Client: The target is a ribbon-helix-helix protein of the CopG family, from Archaea, and the binder is a minibinder of three helices.
Target sequence: MSQINIKINEEMDQLLNYIAQKRKIAKSTLAKELLLENVQDKILPELLEEYEQGNIGLKKIMRLTGINADRLLAKIVEQGIECPITPEIDDCTTKLTEDLINKTKLIAKK
Starting binder: SKKKKSLKELLAFKEKFKEFLAAVLKMIAEFIKNGEITSKELKKLKKELIEALEDFKEKVKKMNPAVAFIVEFEIDKFKKEMKKLIKEAKKLE

In silico complex, binder last:
Amino acid sequence: MSQINIKINEEMDQLLNYIAQKRKIAKSTLAKELLLENVQDKILPELLEEYEQGNIGLKKIMRLTGINADRLLAKIVEQGIECPITPEIDDCTTKLTEDLINKTKLIAKK
Amino acid sequence: SKKKKSLKELLAFKEKFKEFLAAVLKMIAEFIKNGEITSKELKKLKKELIEALEDFKEKVKKMNPAVAFIVEFEIDKFKKEMKKLIKEAKKLE
């Protein structure tokens, strides 16, 4: 667990208190939600550039940003990162499918 | 456009892969219900299935990292479901 400390003016603090009360959540919870939302919207494009450069993996990006898998896939395509499904991938998938089914049936017959 | 086609293909792969893994889990659940597999055999099966899935992930990672990402995510979910099935099998023993 980590903390950050930031200074905000009184008007901003009063606004955060009001919104947190209205939503019936803690002020710290509200601040965390707003921070994570901005990380996903404003920082994710930079992380995807790092991914393209080979500096970070997609699983780590998901952990850091809290983005779900479907949304991350959509952002990858939106940013122009090519991800074709080739015949080689289809062939590998078919072989995996047959292997898993065979293993499952064999264990039960024993 | 090309971006929309690529996303469609990725999502179609994801759904087919999810459906396939669900079918395997359903088959295992039927074996448990019918008394055709023990919890000890399930633990061995889990190890063998996860190993095959991880090998597949590493192979496709070289071809398409986004597919490998989908596979890794679905493997994590599959692990959790296998743990639940092992607990259910133990209850019947």
Where does the binder sit?

Consultant: Against the target's helical stretch from Tyr51 to Glu78, the loop from Gly80 to Ile85, and the helix from Glu88 to Ala108. Binder helix 1 runs along the loop and that last helix, helix 2 lines the last helix, and helix 3 covers the earlier stretch, with binder Phe69 among target Leu58, Met62, Ala69, Leu72 and Leu73. Binder Asn64 hydrogen-bonds to the loop backbone at Cys83 and Pro84. Every effect on binding given here rests on computational scoring of modelled structures, not on an experiment.

Client: The first round is Val67Ile, near the start of binder helix 3. Val67 only grazes target Ile85 and Ile89. True or false: relative to the template, the edit is predicted to favor binding.

Consultant: False; predicted binding is unaffected, and the template keeps Val67. Ile67 rests more firmly on Ile85, but binder Glu9 loses its hydrogen bond to that residue's backbone and binder Phe13 loses its packing there. The gain and the losses may offset each other.

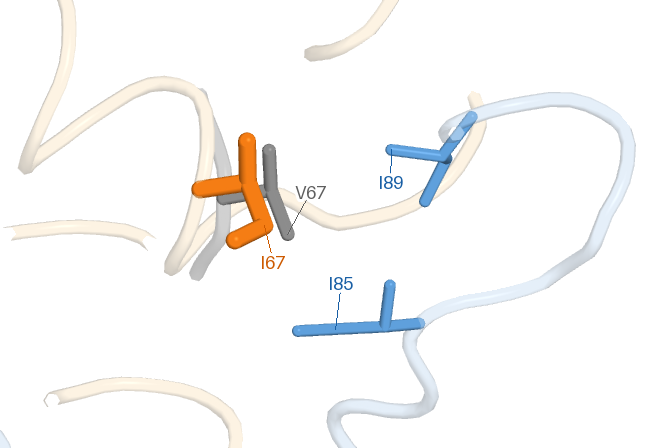
Close-up of Val67Ile beside target Ile85 and Ile89, with the old side chain gray, the new one orange and the target residues blue. Here and below, any dashes link polar atoms that lie close in one sampled model; the text goes by what most predictions agree on, which may be fewer bonds.

Client: Next is Glu41Gln, early in binder helix 2, where Glu41 lightly touches target Ile107 and Lys110. Is this edit predicted to weaken or strengthen the binder's grip?

Consultant: Neither; the predicted grip is essentially unchanged, so Glu41 stays. Gln41 hydrogen-bonds to the backbone of Ile107, but it gives up a negative charge near Lys110. Those two effects may roughly cancel.

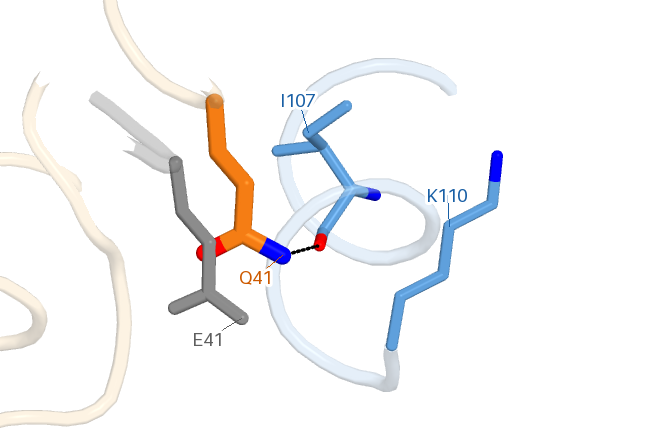
Close-up of Glu41Gln beside target Ile107 and Lys110.

Client: Now Lys44Met, one turn further along binder helix 2. Lys44 lies against target Ile107. Would this be a step backward?

Consultant: No, more like standing still, by the prediction, and Lys44 stays in the template. Met44 is greasier, yet it touches Ile107 only lightly. With a single target neighbor on either side of the swap, this position probably has little influence.

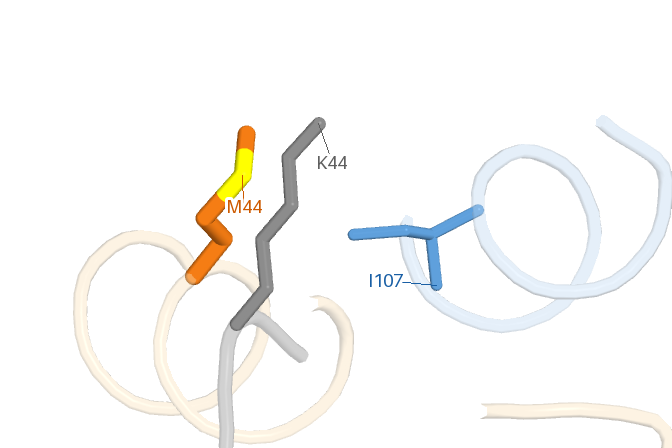
Close-up of Lys44Met beside target Ile107.

Client: The neighboring residue is next: Leu45Asp. Leu45 packs on target Lys103, Thr104 and Ile107. True or false: the edit is predicted to favor binding over the template.

Consultant: False; it is predicted to disfavor binding, and Leu45 stays. Asp45 keeps only Ile107, while binder Met27, Ile28 and Glu48 each lose a contact nearby. The likely reason is that a short, charged side chain cannot replace greasy packing here, even with a lysine close by.

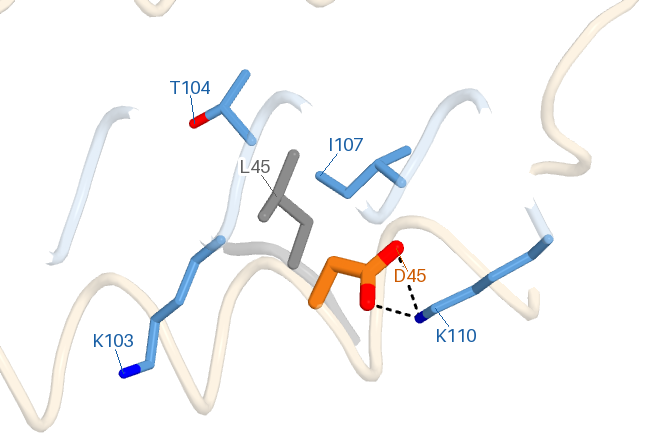
Close-up of Leu45Asp beside target Lys103, Thr104, Ile107 and Lys110.

Client: This round pairs Ala66Gly with Val67Gly, at the start of binder helix 3. Ala66 packs on target Cys83, and Val67 grazes Ile85 and Ile89. Does the pair weaken or strengthen the predicted grip?

Consultant: It weakens it, so the template keeps both residues. Gly66 barely reaches Leu73 and Cys83, and Gly67 has no steady contact with the target. Glycine has no side chain to pack and makes a helix more flexible, which may be the cause. The two edits came together, so the blame can't be divided.

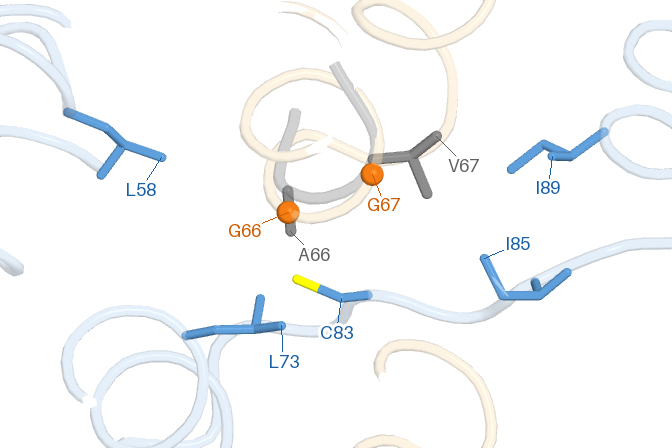
Close-up of Ala66Gly and Val67Gly beside target Leu58, Leu73, Cys83, Ile85 and Ile89.

Client: Another pair, in the middle of binder helix 1: Phe13Leu and Lys14Asn. Phe13 packs on target Ile85, and Lys14 forms a salt bridge with target Asp70. Would this be a step backward?

Consultant: Yes, predicted binding worsens, and the template is unchanged. Leu13 only skims Ile85, Ile89 and Thr93, while Asn14 loses the salt bridge and merely brushes Leu73. Lost packing and lost charge pairing could each contribute, and this round can't separate them.

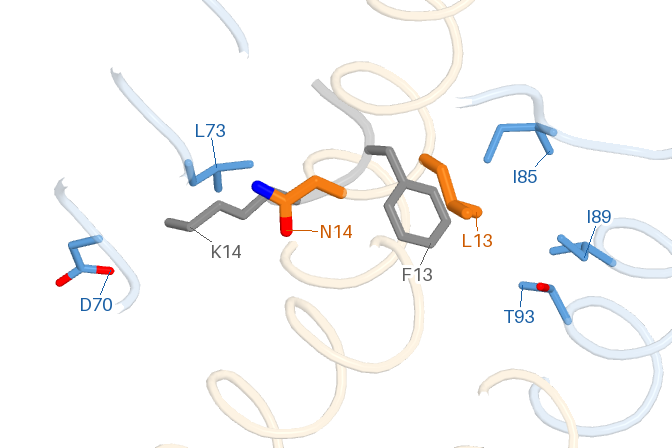
Close-up of Phe13Leu and Lys14Asn beside target Asp70, Leu73, Ile85, Ile89 and Thr93.

Client: Next, Ser6Met comes with Phe56His. Ser6, near the start of binder helix 1, barely meets target Val77 and Cys83. Phe56, in helix 2, packs on Cys92, Thr93 and Leu96. True or false: the pair is predicted to favor binding over the template.

Consultant: True, as a prediction, and both edits are carried forward: the template now has Met6 and His56. Met6 packs on Val77, Glu82 and Cys83. His56 keeps all three of Phe56's neighbors and adds a hydrogen bond to Thr93. A longer greasy side chain at one site and a ring that can also hydrogen-bond at the other are plausible reasons, but the round doesn't show which edit matters more.

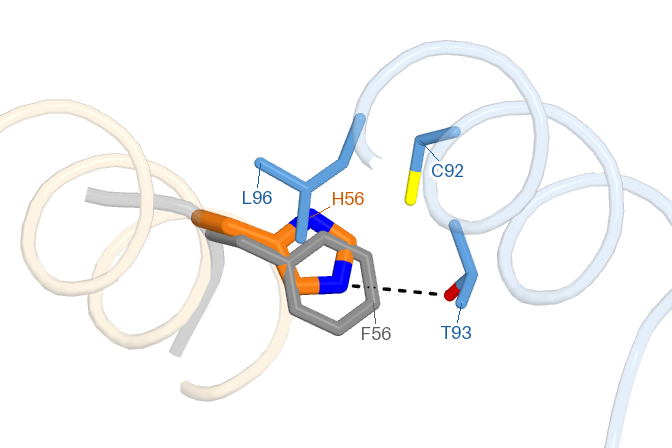
Close-up of Phe56His beside target Cys92, Thr93 and Leu96.

Client: On that template, Ile37Leu is joined by Asp76Asn. Ile37, in the loop between binder helices 1 and 2, grazes target Ile107. Asp76, in helix 3, forms a salt bridge with target Lys59. Is the grip predicted to weaken or strengthen?

Consultant: Neither; the prediction is about level, and the template stands. Leu37 packs on Ile107 and Ala108, while Asn76, now uncharged, barely touches Lys59. Better packing may be paying for the lost salt bridge, though the pairing leaves that open.

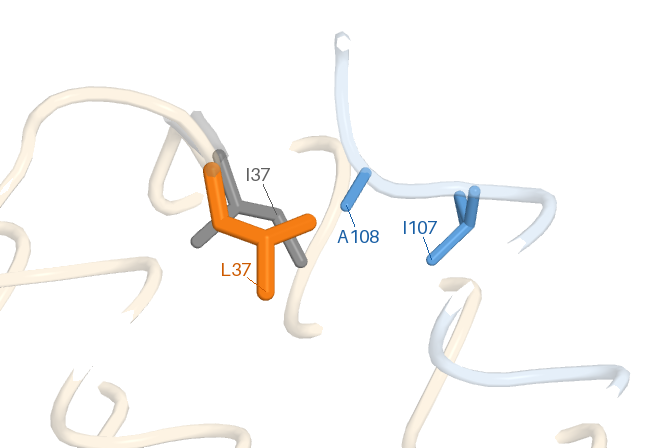
Close-up of Ile37Leu beside target Ile107 and Ala108.

Client: Now Leu11Met with Glu72Asp. Leu11, in binder helix 1, packs on target Asp70. Glu72, in helix 3, packs on target Lys59 and forms a salt bridge with it. Would the pair be a step backward?

Consultant: No, the prediction shows no real movement, and neither edit is kept. Met11 adds Leu73 to its contacts, but binder Leu7 lets go of that same residue. Asp72 keeps the salt bridge, as its matching charge would suggest.

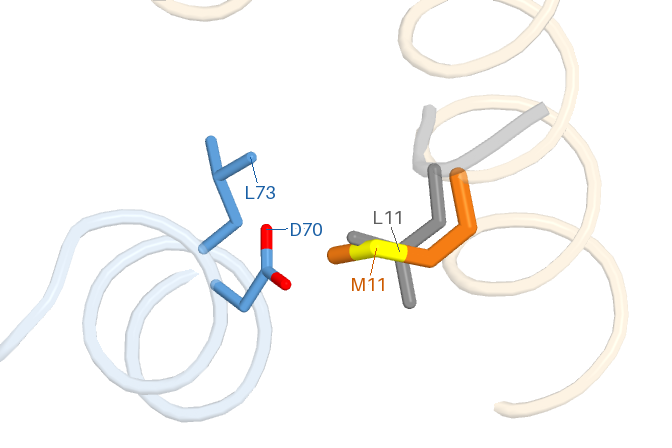
Close-up of Leu11Met beside target Asp70 and Leu73.

Client: Back to position 6, with Met6His. In the template, Met6 packs on target Val77, Glu82 and Cys83. True or false: histidine is predicted to favor binding.

Consultant: False; it is predicted to disfavor binding, so Met6 remains. His6 holds on to Cys83 but loses Val77 and Glu82, and binder Leu11 drops its contact with Asp70. A more polar ring is probably a poorer partner for greasy Val77.

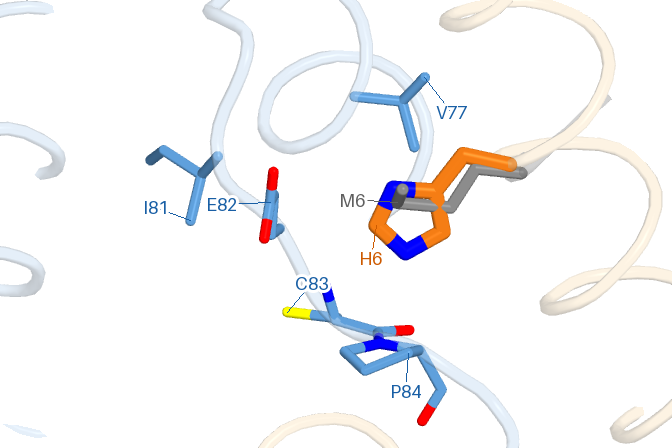
Close-up of Met6His beside target Val77, Ile81, Glu82, Cys83 and Pro84.

Client: Then Met6Phe, which is greasy as well as aromatic, replacing the same contacts with Val77, Glu82 and Cys83. Does it weaken or strengthen the predicted grip?

Consultant: It weakens it, and Met6 stays again. Phe6 keeps Glu82 and Cys83 and reaches Pro84, but it too loses Val77. Binder Leu10, Leu11 and Phe13 also each lose a contact. Greasiness alone is evidently not enough in the model; the rigid ring may fit less well than methionine's flexible chain.

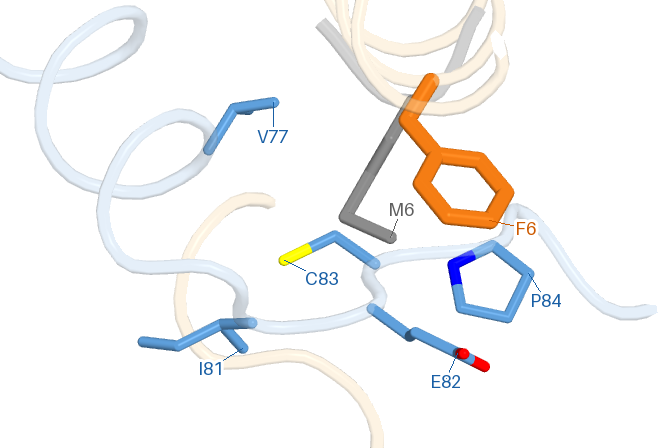
Close-up of Met6Phe beside target Val77, Ile81, Glu82, Cys83 and Pro84.

Client: A pair facing the target's last helix: Ile28Lys in binder helix 1 and Leu53Gln in helix 2. Ile28 packs on target Thr104, and Leu53 on Leu100. Would this be a step backward?

Consultant: Yes, binding is predicted to worsen, and the template keeps both residues. Lys28 finds no steady partner, while Gln53 still packs on Leu100. Binder Lys16 gains a salt bridge with Asp90, but binder Lys3 and Leu7 lose packing. Putting polar groups in place of greasy ones is a likely cause, with the shares unknown.

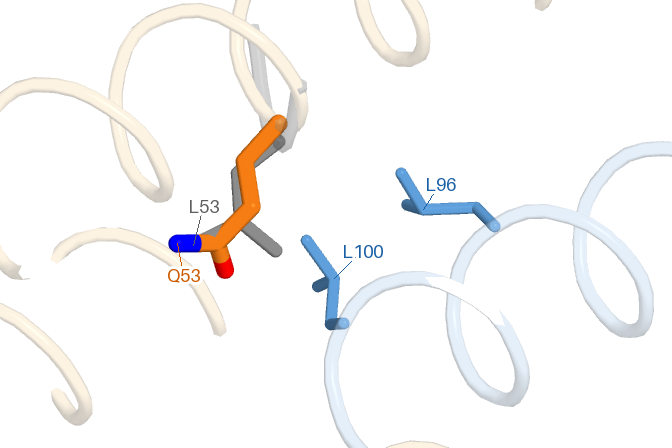
Close-up of Leu53Gln beside target Leu96 and Leu100.

Client: Next, Lys14Ser with Glu41Lys. Lys14 forms the salt bridge with target Asp70, and Glu41 now packs on target Ile107. True or false: the pair is predicted to favor binding.

Consultant: False; the prediction is for poorer binding, and neither edit is kept. Ser14 has no steady contact. Lys41 packs on Ile107 and Lys110 and hydrogen-bonds to the backbone of Lys110. Losing the charge pair with Asp70 may outweigh those gains, though the two edits were not tested apart.

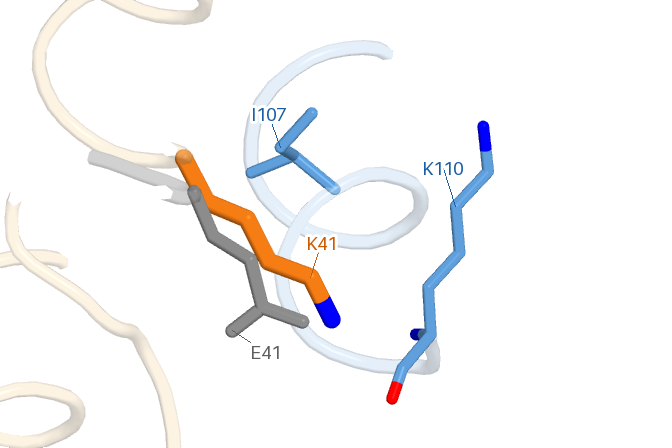
Close-up of Glu41Lys beside target Ile107 and Lys110.

Client: Now a single edit in the middle of binder helix 1: Phe20Asp. In the template, Phe20 packs only on target Thr97. Does swapping a large greasy ring for a small charged group weaken or strengthen the predicted grip?

Consultant: It strengthens it, by the prediction, and Asp20 joins Met6 and His56 in the template. Asp20 still packs on Thr97. Around it, binder Phe17, Ile37 and Val67 gain contacts, while Lys44, Lys59 and Asn64 lose some. A polar neighbor such as Thr97 can suit a polar side chain, but the contacts don't really explain the improvement.

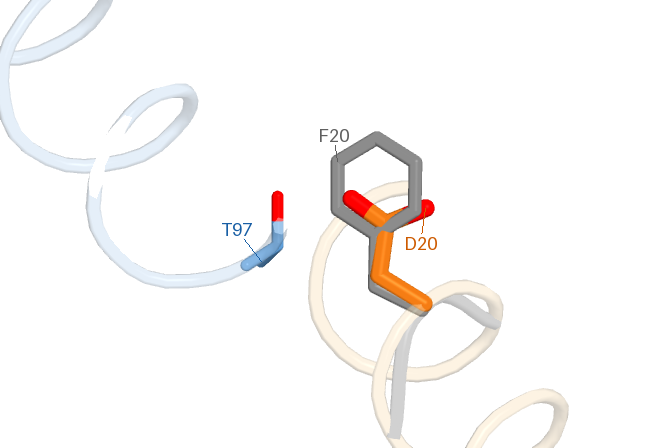
Close-up of Phe20Asp beside target Thr97.

Client: Position 13 returns, this time alone, as Phe13Met. Phe13 now packs on target Ile85, Ile89 and Thr93. Would methionine be a step backward?

Consultant: Yes, predicted binding worsens, and Phe13 stays. Met13 touches the same three residues, so the contact list alone doesn't account for the drop. The missing aromatic ring is a reasonable suspect, and the earlier pair containing Phe13Leu fits that view.

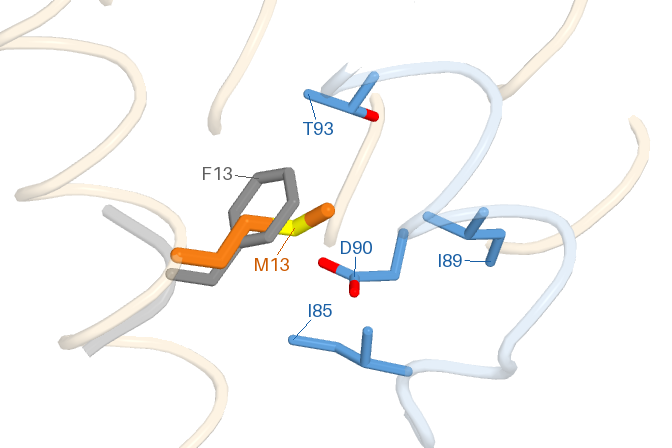
Close-up of Phe13Met beside target Ile85, Ile89, Asp90 and Thr93.

Client: And Leu11Tyr with Met27Leu, both in binder helix 1? Leu11 packs on target Asp70, and Met27 on Ile101, Thr104 and Lys105. True or false: the pair is predicted to favor binding over the template.

Consultant: False; it is predicted to disfavor binding, and the template stands. Tyr11 hydrogen-bonds to the backbone of Asp70, but Leu27 loses Ile101, and binder Leu7, Phe17 and Ile37 each lose a contact. Leucine's shorter reach may matter, yet the cost can't be assigned to either edit.

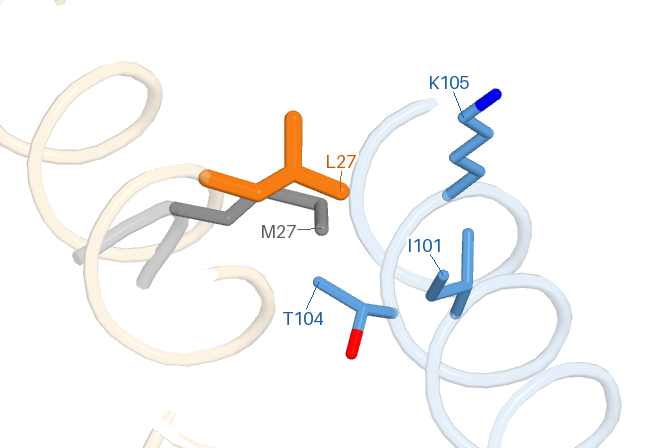
Close-up of Met27Leu beside target Ile101, Thr104 and Lys105.

Client: Which design finishes on top?

Consultant: The template with Ser6Met, Phe56His and Phe20Asp, predicted to bind far better than the starting design.
Final binder: SKKKKMLKELLAFKEKFKEDLAAVLKMIAEFIKNGEITSKELKKLKKELIEALEDHKEKVKKMNPAVAFIVEFEIDKFKKEMKKLIKEAKKLE

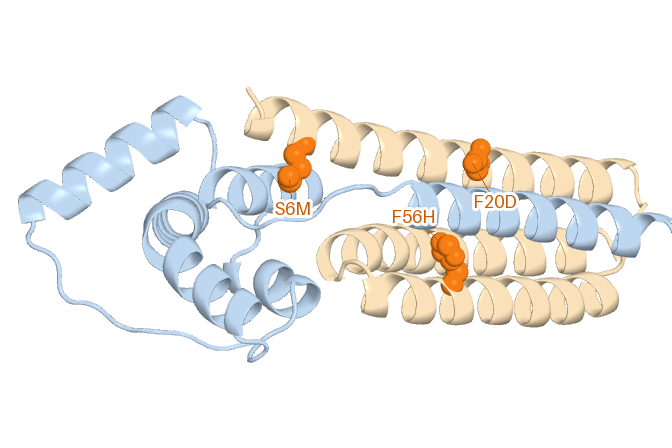
The whole final complex, with the target pale blue, the binder pale orange and the side chains that differ from the start shown as orange spheres.

Client: So what does this target want from a binder?

Consultant: The predictions favor a greasy face with a few well-placed polar groups. Near Val77 and Cys83, position 6 does best with methionine; histidine and phenylalanine each fare worse there. Position 13 wants phenylalanine against Ile85, Ile89 and Thr93. Position 45 wants leucine rather than aspartate beside Lys103, Thr104 and Ile107. Phe69, Leu49 and Asn64 also look like anchors in the model, but they were never varied.

Polar groups need the right place. Asp20 is favored beside Thr97, for reasons that stay unclear. His56 is promising beside Thr93, though it arrived with Met6. Lys14 is worth keeping opposite Asp70, since both pairs that removed it did worse, but neither isolates it.

Positions 41, 44 and 67 tolerate modest swaps: glutamine, methionine and isoleucine, respectively. What to avoid is charge in place of Leu45 and, more tentatively, glycines at 66 and 67 or polar replacements at 28 and 53, which were only tested in pairs.